# Designing a minibinder for a bacterial ABM domain-containing protein

The target is an ABM domain-containing protein from bacteria.

Target sequence: MYKQLFLLHKSEDDKALSHFKENIIAHLSELSEKKINLAKVESNLLLDQKYSYFCEIVFDSKDKMNELMNSKTGKQLTKDLMDFHKLITVISINYDIEE

Starting binder sequence: SSEVDELADELSEKLHARLSKYGVKKKEFERMVRAGRGDGEPKDLLGSVMMEVFASLQQFDGADKDELIDDALDLLKEVFN

The predicted pose of the binder on its target:
Amino acid sequence: MYKQLFLLHKSEDDKALSHFKENIIAHLSELSEKKINLAKVESNLLLDQKYSYFCEIVFDSKDKMNELMNSKTGKQLTKDLMDFHKLITVISINYDIEE
Amino acid sequence: SSEVDELADELSEKLHARLSKYGVKKKEFERMVRAGRGDGEPKDLLGSVMMEVFASLQQFDGADKDELIDDALDLLKEVFN
Repeated sequence: MYKQLFLLHKSEDDKALSHFKENIIAHLSELSEKKINLAKVESNLLLDQKYSYFCEIVFDSKDKMNELMNSKTGKQLTKDLMDFHKLITVISINYDIEE
Repeated sequence: SSEVDELADELSEKLHARLSKYGVKKKEFERMVRAGRGDGEPKDLLGSVMMEVFASLQQFDGADKDELIDDALDLLKEVFN
């Protein structure tokens, strides 16, 4: 199992959340053929952090993720990230840990 | 195949040539391109290579991170257009 986390940064751009929904979440939902849930990042501690919203997508493997990212929808997602990358953090997680 | 390996080497060389001024070593670009390519047959690699480069360079802890990412993505657009 291979996962990607997409985190939207806090910003004063009042269109950032709509852009995240329309370009990231919508393309991930189409790519996976599943509903991709928007989540709000909360802070209950004194530590400041730069993220406002979050979504995640799960793939069966890294190879499957690479295949989907090279699809028409995957290429559109990555092109949109080029224009929006300063407000987005992507974290890749591999669950297949071998000891 | 050797054709896929040559394309990966060329892309890694171009990334390093454009981006060495940020201090990222050639071996790191080779790792990113290989990770984005995978072990499968050669395909149009823009999506997966771009995602891997983006995710990897976001871990860069330097004041020039945004410029590094901009330059890397611009190069990938040039190569795959």

All structures and binding changes here are computed predictions, not laboratory measurements.

## Round 1: Gly38→Val

Problem: What does Gly38→Val do in a loop of the binder?

Solution: The calculation is indifferent, so the starting design remains the incumbent. Glycine only grazes the target's Asn66, whereas valine rests against it, but that added contact brings no clear benefit here.

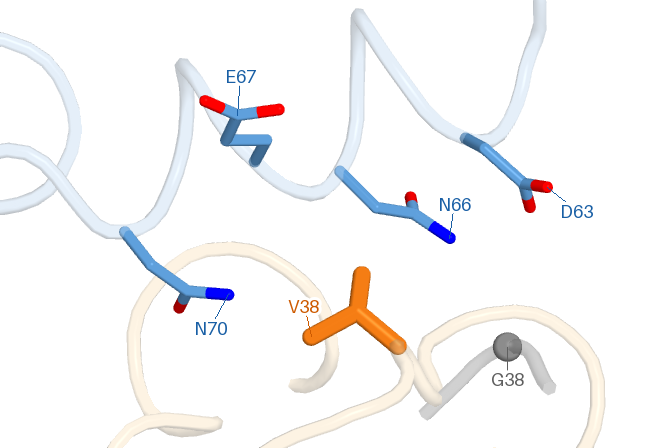
Gly38→Val near target Asn66 and Asn70, with the old side chain in gray, the new one in orange and target residues in blue. These views use one predicted model apiece and draw its polar contacts as dashes; the text goes by what most predictions agree on, which may be fewer bonds.

## Round 2: Ser48→Gln + Gln58→Thr

Problem: How does the binder fare with Ser48→Gln + Gln58→Thr, both in helix 3?

Solution: The pair is expected to hurt badly. Ser48 sits against target Asn66 and hydrogen-bonds to target Asn70, while Gln58 hydrogen-bonds to the target's backbone at Ile88 and Val90. The variant cannot be placed reliably on the target, and either substitution could be responsible.

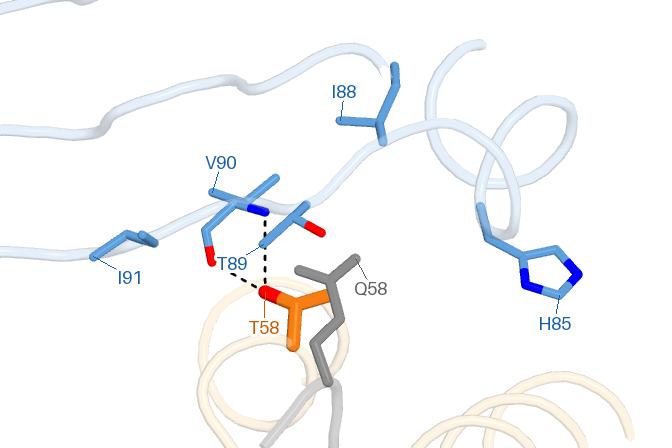
Gln58→Thr beside target Ile88, Thr89 and Val90.

## Round 3: Phe54→His

Problem: What happens when Phe54→His exchanges one ring for another in helix 3?

Solution: The calculation disfavors it. Phe54 nestles among the target's Leu81, His85 and Val90. No dependable binding arrangement emerges for the variant, but a smaller, more polar ring probably suits this largely hydrophobic patch less well.

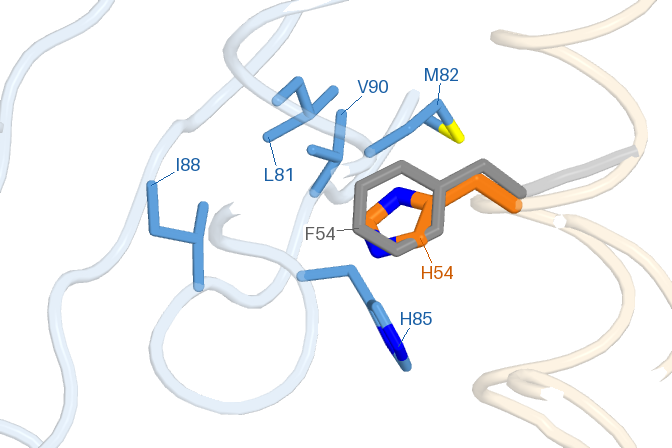
Phe54→His among target Leu81, His85 and Val90.

## Round 4: Leu45→Val + Met51→Val

Problem: What follows from shortening two helix 3 side chains with Leu45→Val + Met51→Val?

Solution: This is predicted to destabilize the complex. Leu45 only brushes target Asn70, but Met51 reaches in among target Gln4, Phe6, Met69, Thr78 and Leu81. Valine may be too short for that pocket, although the variant's placement is uncertain and the substitutions are not separated.

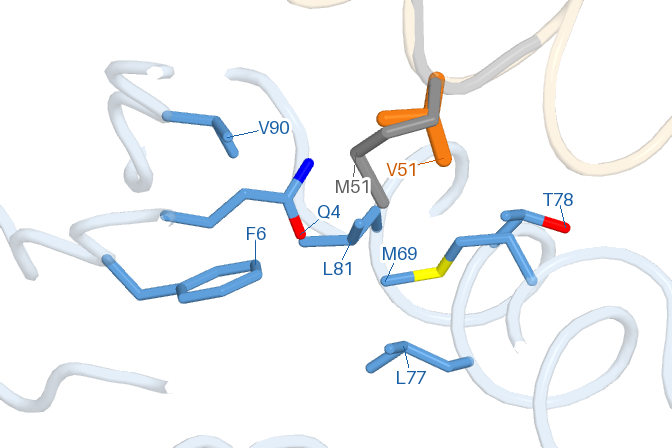
Met51→Val with target Gln4, Phe6, Met69, Thr78 and Leu81.

## Round 5: Ala55→Asp

Problem: How does a new negative charge in helix 3, from Ala55→Asp, affect the design?

Solution: It is expected neither to help nor to hurt, and is not kept. Like alanine, aspartate merely skims the target's Val90 and Ser92. Contacts shift elsewhere, with binder Asp66 gaining target His85 and binder Met50 losing target Thr78, to no evident net effect.

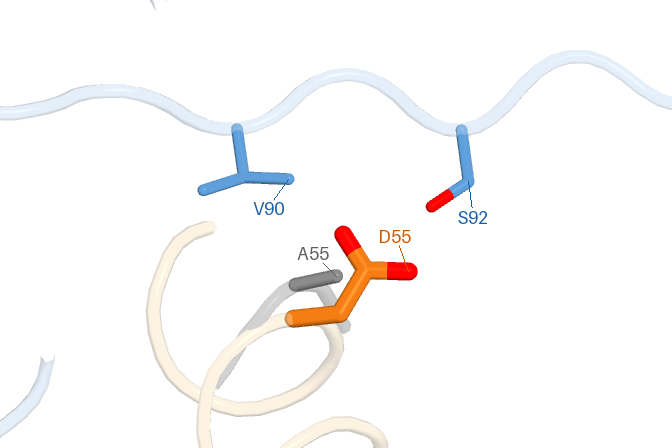
Ala55→Asp near target Val90 and Ser92.

## Round 6: Ser48→Gln

Problem: What does Ser48→Gln do by itself?

Solution: It is strongly disfavored by the calculation, which finds no convincing fit. The small serine lies against target Asn66 and hydrogen-bonds to target Asn70, so there may be no room for glutamine. This substitution is enough to account for round 2, leaving the effect of Gln58→Thr unknown.

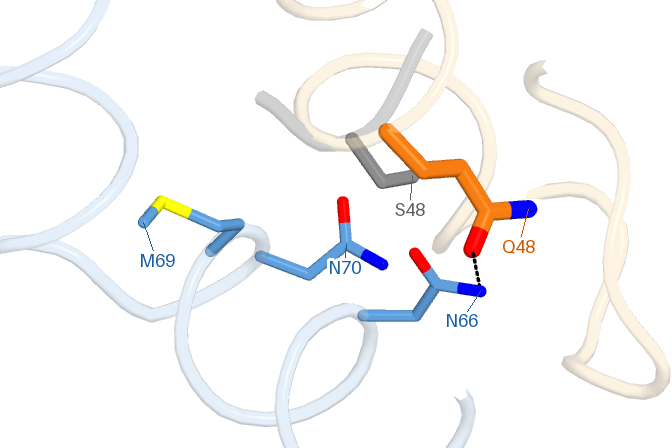
Ser48→Gln beside target Asn66, Met69 and Asn70.

## Round 7: Leu45→Glu + Met51→Arg

Problem: What if Leu45→Glu + Met51→Arg puts charges at two hydrophobic positions of helix 3?

Solution: The pair is predicted to destabilize the complex severely, and no trustworthy bound structure results. Burying arginine in the mostly nonpolar pocket that holds Met51 is a likely cause. Glutamate at the more peripheral position 45 may also contribute.

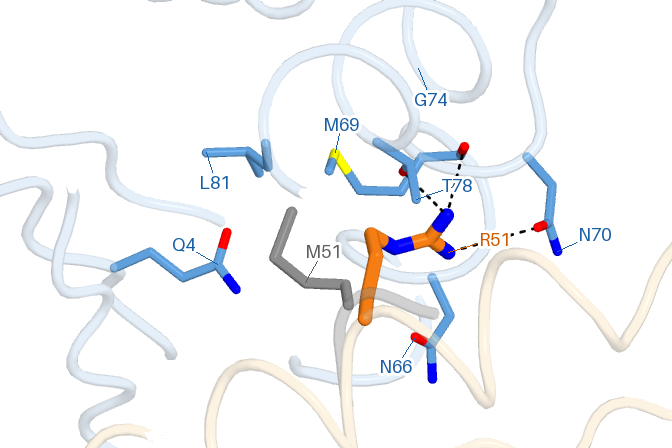
Met51→Arg with target Gln4, Met69, Thr78 and Leu81.

## Round 8: Phe54→His + Asp70→Asn

Problem: How does Phe54→His + Asp70→Asn, spanning helices 3 and 4, compare with the incumbent?

Solution: It is expected to hurt greatly, more than Phe54→His alone. Asp70 hydrogen-bonds to target His85 and forms a salt bridge with target Lys86. Neutral asparagine cannot keep that charge pairing, which may explain the extra cost, though the variant's own contacts are unresolved.

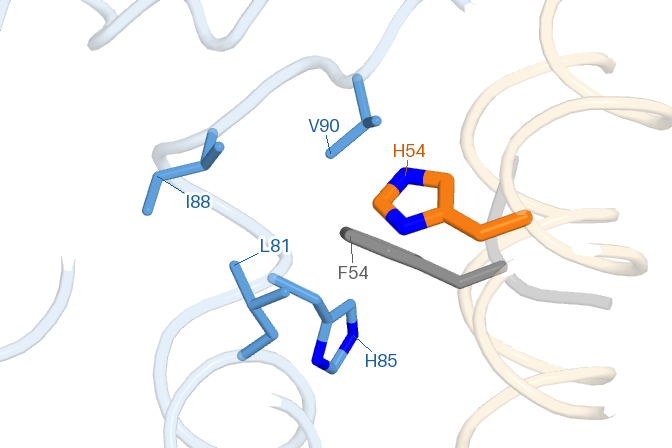
Phe54→His near target Leu81, His85, Ile88 and Val90.

## Round 9: Gly36→Tyr + Asp66→Tyr

Problem: What comes of adding rings to helices 2 and 4 with Gly36→Tyr + Asp66→Tyr?

Solution: The calculation heavily disfavors the pair. Gly36 lies just within reach of target Asn66, and Asp66 leans on target Lys86. Crowding at either site, or losing a negative charge beside the lysine, could be the trouble, but there is no reliable complex to inspect.

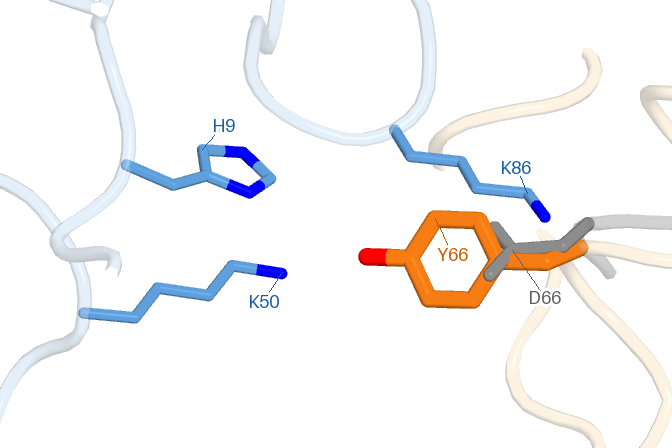
Asp66→Tyr with target His9, Lys50 and Lys86.

## Round 10: Ala55→Val

Problem: How does the design respond to Ala55→Val in helix 3?

Solution: This substitution is expected to help, and the variant becomes the incumbent. Alanine hardly reaches the target's Val90 and Ser92, whereas valine packs against Val90. Since aspartate made no difference here, the gain probably comes from extra nonpolar surface meeting a nonpolar strand residue.

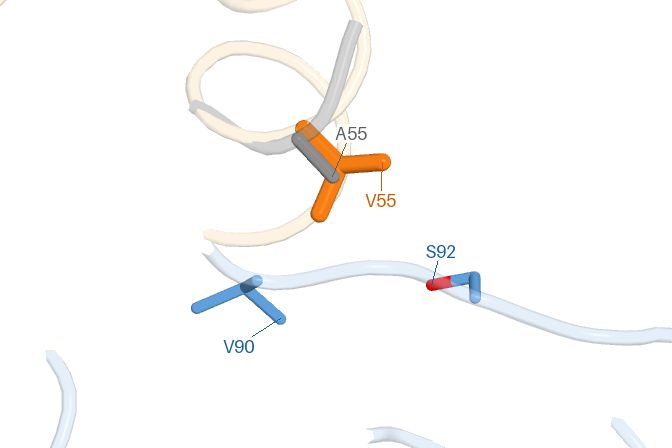
Ala55→Val near target Val90 and Ser92.

## Round 11: Gly38→Val + Leu46→Tyr

Problem: With Val55 in place, what does Gly38→Val + Leu46→Tyr do?

Solution: The pair is favored by the calculation, and both substitutions carry forward. Val38 again rests on target Asn66. In helix 3, Leu46 only grazes target Asn70, while tyrosine also brushes target Lys75 and Thr78. Valine's neutral showing in round 1 points toward the tyrosine or the combination, but such light contacts do not settle why.

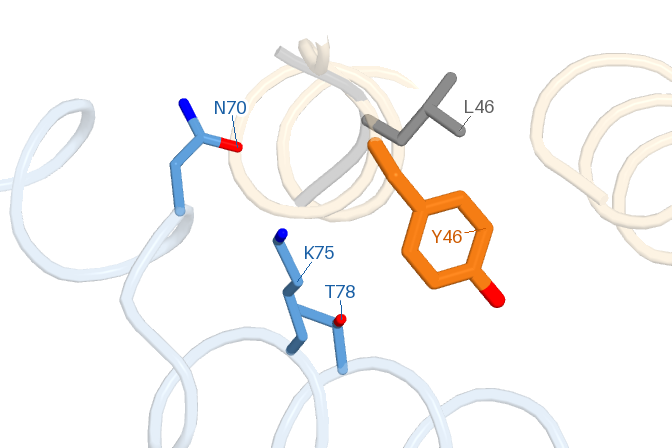
Leu46→Tyr beside target Asn70, Lys75 and Thr78.

## Round 12: Leu73→Trp

Problem: What is the effect of a much larger side chain in helix 4, Leu73→Trp?

Solution: Predicted stability is about the same, so leucine stays. Leu73 lies against target Met82. Tryptophan keeps that contact, adds packing with target Lys79 and hydrogen-bonds to target Asp83. These richer contacts do not explain the flat result.

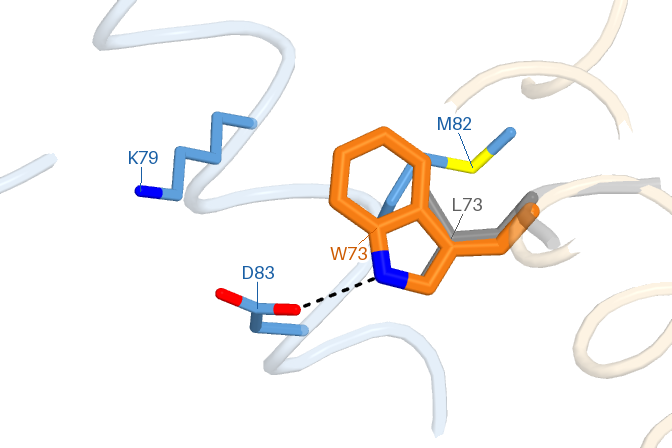
Leu73→Trp with target Lys79, Met82 and Asp83.

## Round 13: Arg37→Lys + Glu52→Arg

Problem: How does Arg37→Lys + Glu52→Arg, in the loop and helix 3, turn out?

Solution: It is expected to hurt substantially. The incumbent has a backbone hydrogen bond between Arg37 and target Asn66, and a salt bridge between Glu52 and target Lys62. Arginine at 52 would face a like charge, a plausible cause, but the variant has no clear placement and Lys37 may share the blame.

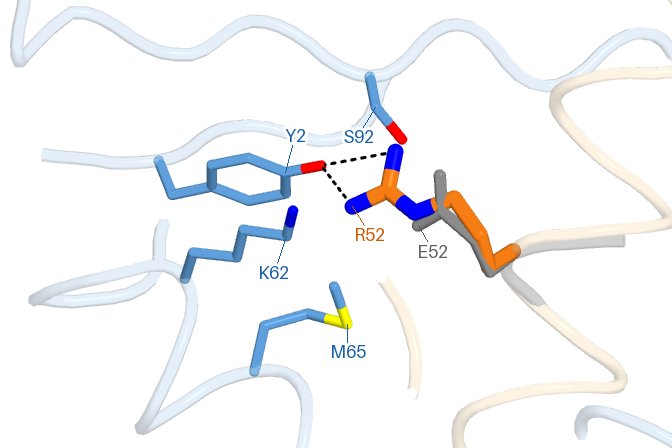
Glu52→Arg near target Tyr2, Lys62 and Met65.

## Round 14: Glu52→Leu

Problem: What about an uncharged residue at that position, Glu52→Leu?

Solution: This is predicted to destabilize the complex sharply. The salt bridge disappears, and leucine makes only glancing contact with the target's Tyr2, Lys62, Met65 and Asn66. Together with round 13, this suggests that the binder needs a negative charge here.

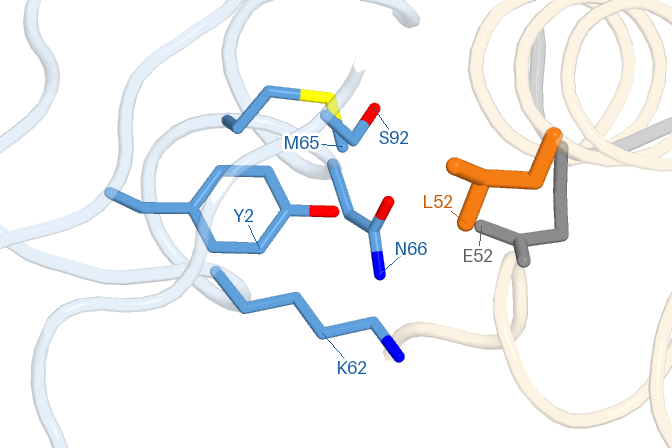
Glu52→Leu with target Tyr2, Lys62, Met65 and Asn66.

## Round 15: Met51→Val + Gln58→Trp

Problem: What happens when Met51→Val + Gln58→Trp shrinks one helix 3 side chain and enlarges another?

Solution: The calculation strongly disfavors the variant and cannot position it with confidence. Valine would probably underfill the pocket around Met51, and tryptophan is unlikely to reproduce glutamine's hydrogen bonds to the target backbone. Their separate costs are unknown.

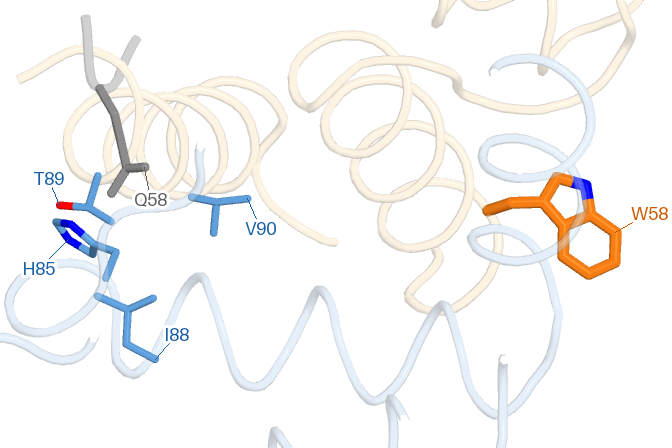
Gln58→Trp near target Ile88, Thr89 and Val90, with the variant superimposed on the earlier design's pose.

## Round 16: Leu45→Met + Leu73→Phe

Problem: What does replacing two leucines, Leu45→Met + Leu73→Phe, do to the design?

Solution: The pair is predicted to stabilize the complex and joins the incumbent. Met45, like leucine, only skims target Asn70. Phe73 keeps the contact with target Met82 and adds target His85, while binder Met51 loses its packing against target Thr78. The ring's broader coverage may explain the gain, but neither substitution is tested alone, and round 12 suggests that size is not enough.

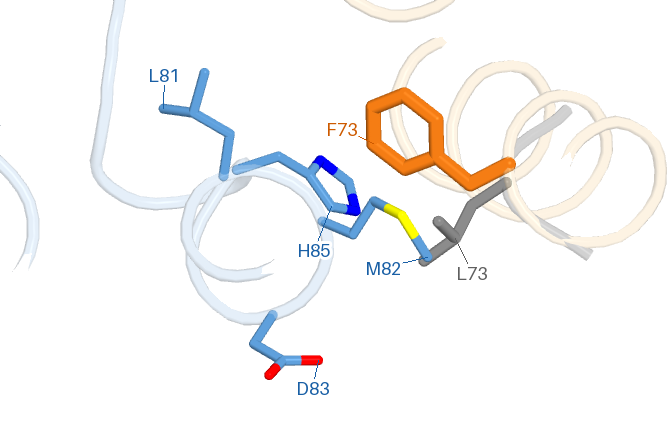
Leu73→Phe beside target Met82 and His85.

## Round 17: Gln58→Ala + Ile69→Tyr

Problem: How does the binder fare with Gln58→Ala + Ile69→Tyr, in helices 3 and 4?

Solution: These substitutions are expected to hurt and are dropped. Alanine gives up the hydrogen bonds to target Ile88 and Val90 and the packing against target Thr89. Tyr69 meets target His85 as isoleucine does, but binder Asp70 loses its hydrogen bond to that histidine. New packing by binder Tyr46 and Met51 apparently fails to offset these losses.

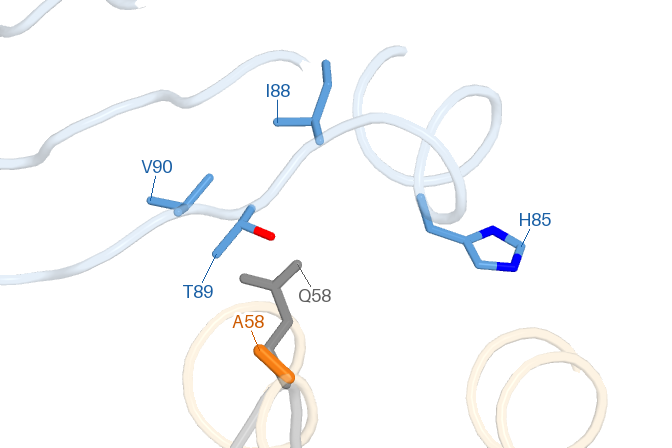
Gln58→Ala with target His85, Ile88, Thr89 and Val90.

## Round 18: Lys77→Phe

Problem: What results when Lys77→Phe trades a charge for a ring in helix 4?

Solution: The calculation favors it, and it is kept. Both side chains lie against target Met82, so the partner is unchanged. A nonpolar ring plausibly makes a better neighbor for methionine than a flexible, charged lysine does.

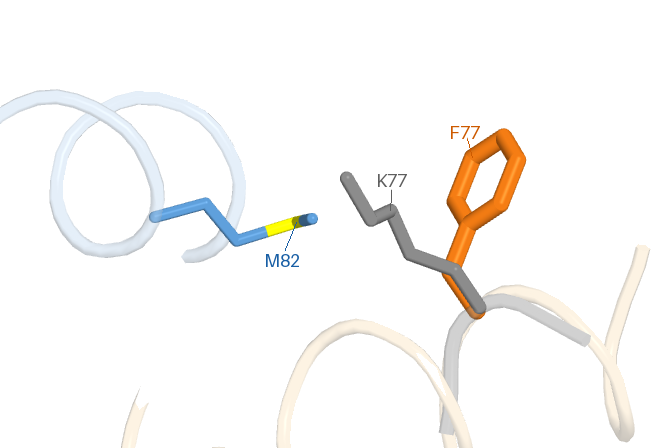
Lys77→Phe beside target Met82.

## The final design

The round 18 incumbent is the best design overall, and the calculation strongly favors it over the start. It carries Gly38→Val + Leu45→Met + Leu46→Tyr + Ala55→Val + Leu73→Phe + Lys77→Phe.

Final binder sequence: SSEVDELADELSEKLHARLSKYGVKKKEFERMVRAGRVDGEPKDMYGSVMMEVFVSLQQFDGADKDELIDDAFDLLFEVFN

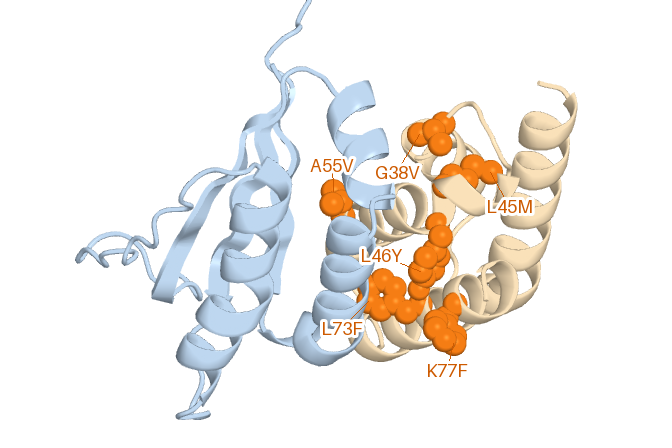
The final complex, with the target in pale blue, the binder in pale orange and side chains that differ from the start as orange spheres.

## What this target wants from a binder

The predictions favor a hydrophobic face built on binder helices 3 and 4. The long Met51 reaches target Gln4, Met69 and Leu81, the aromatic Phe54 covers target Leu81, His85 and Val90, and the compact Val55 meets target Val90. Around target Met82, phenylalanine is favored at binder position 77 and, in combination with Met45, at 73.

They also favor keeping specific polar residues around that face: a small Ser48 by target Asn66 and Asn70, and an acidic Glu52 opposite target Lys62. Paired substitutions give less direct support for Gln58, which hydrogen-bonds to the target's strand backbone, and for Asp70 near target His85 and Lys86.

The calculations argue against a longer side chain at binder position 48, losing the negative charge at 52, and a polar ring at 54. Every variant that shortens or charges position 51 is also disfavored, though each carries another substitution. Extra contacts alone, as with tryptophan at 73, do not guarantee better predicted binding.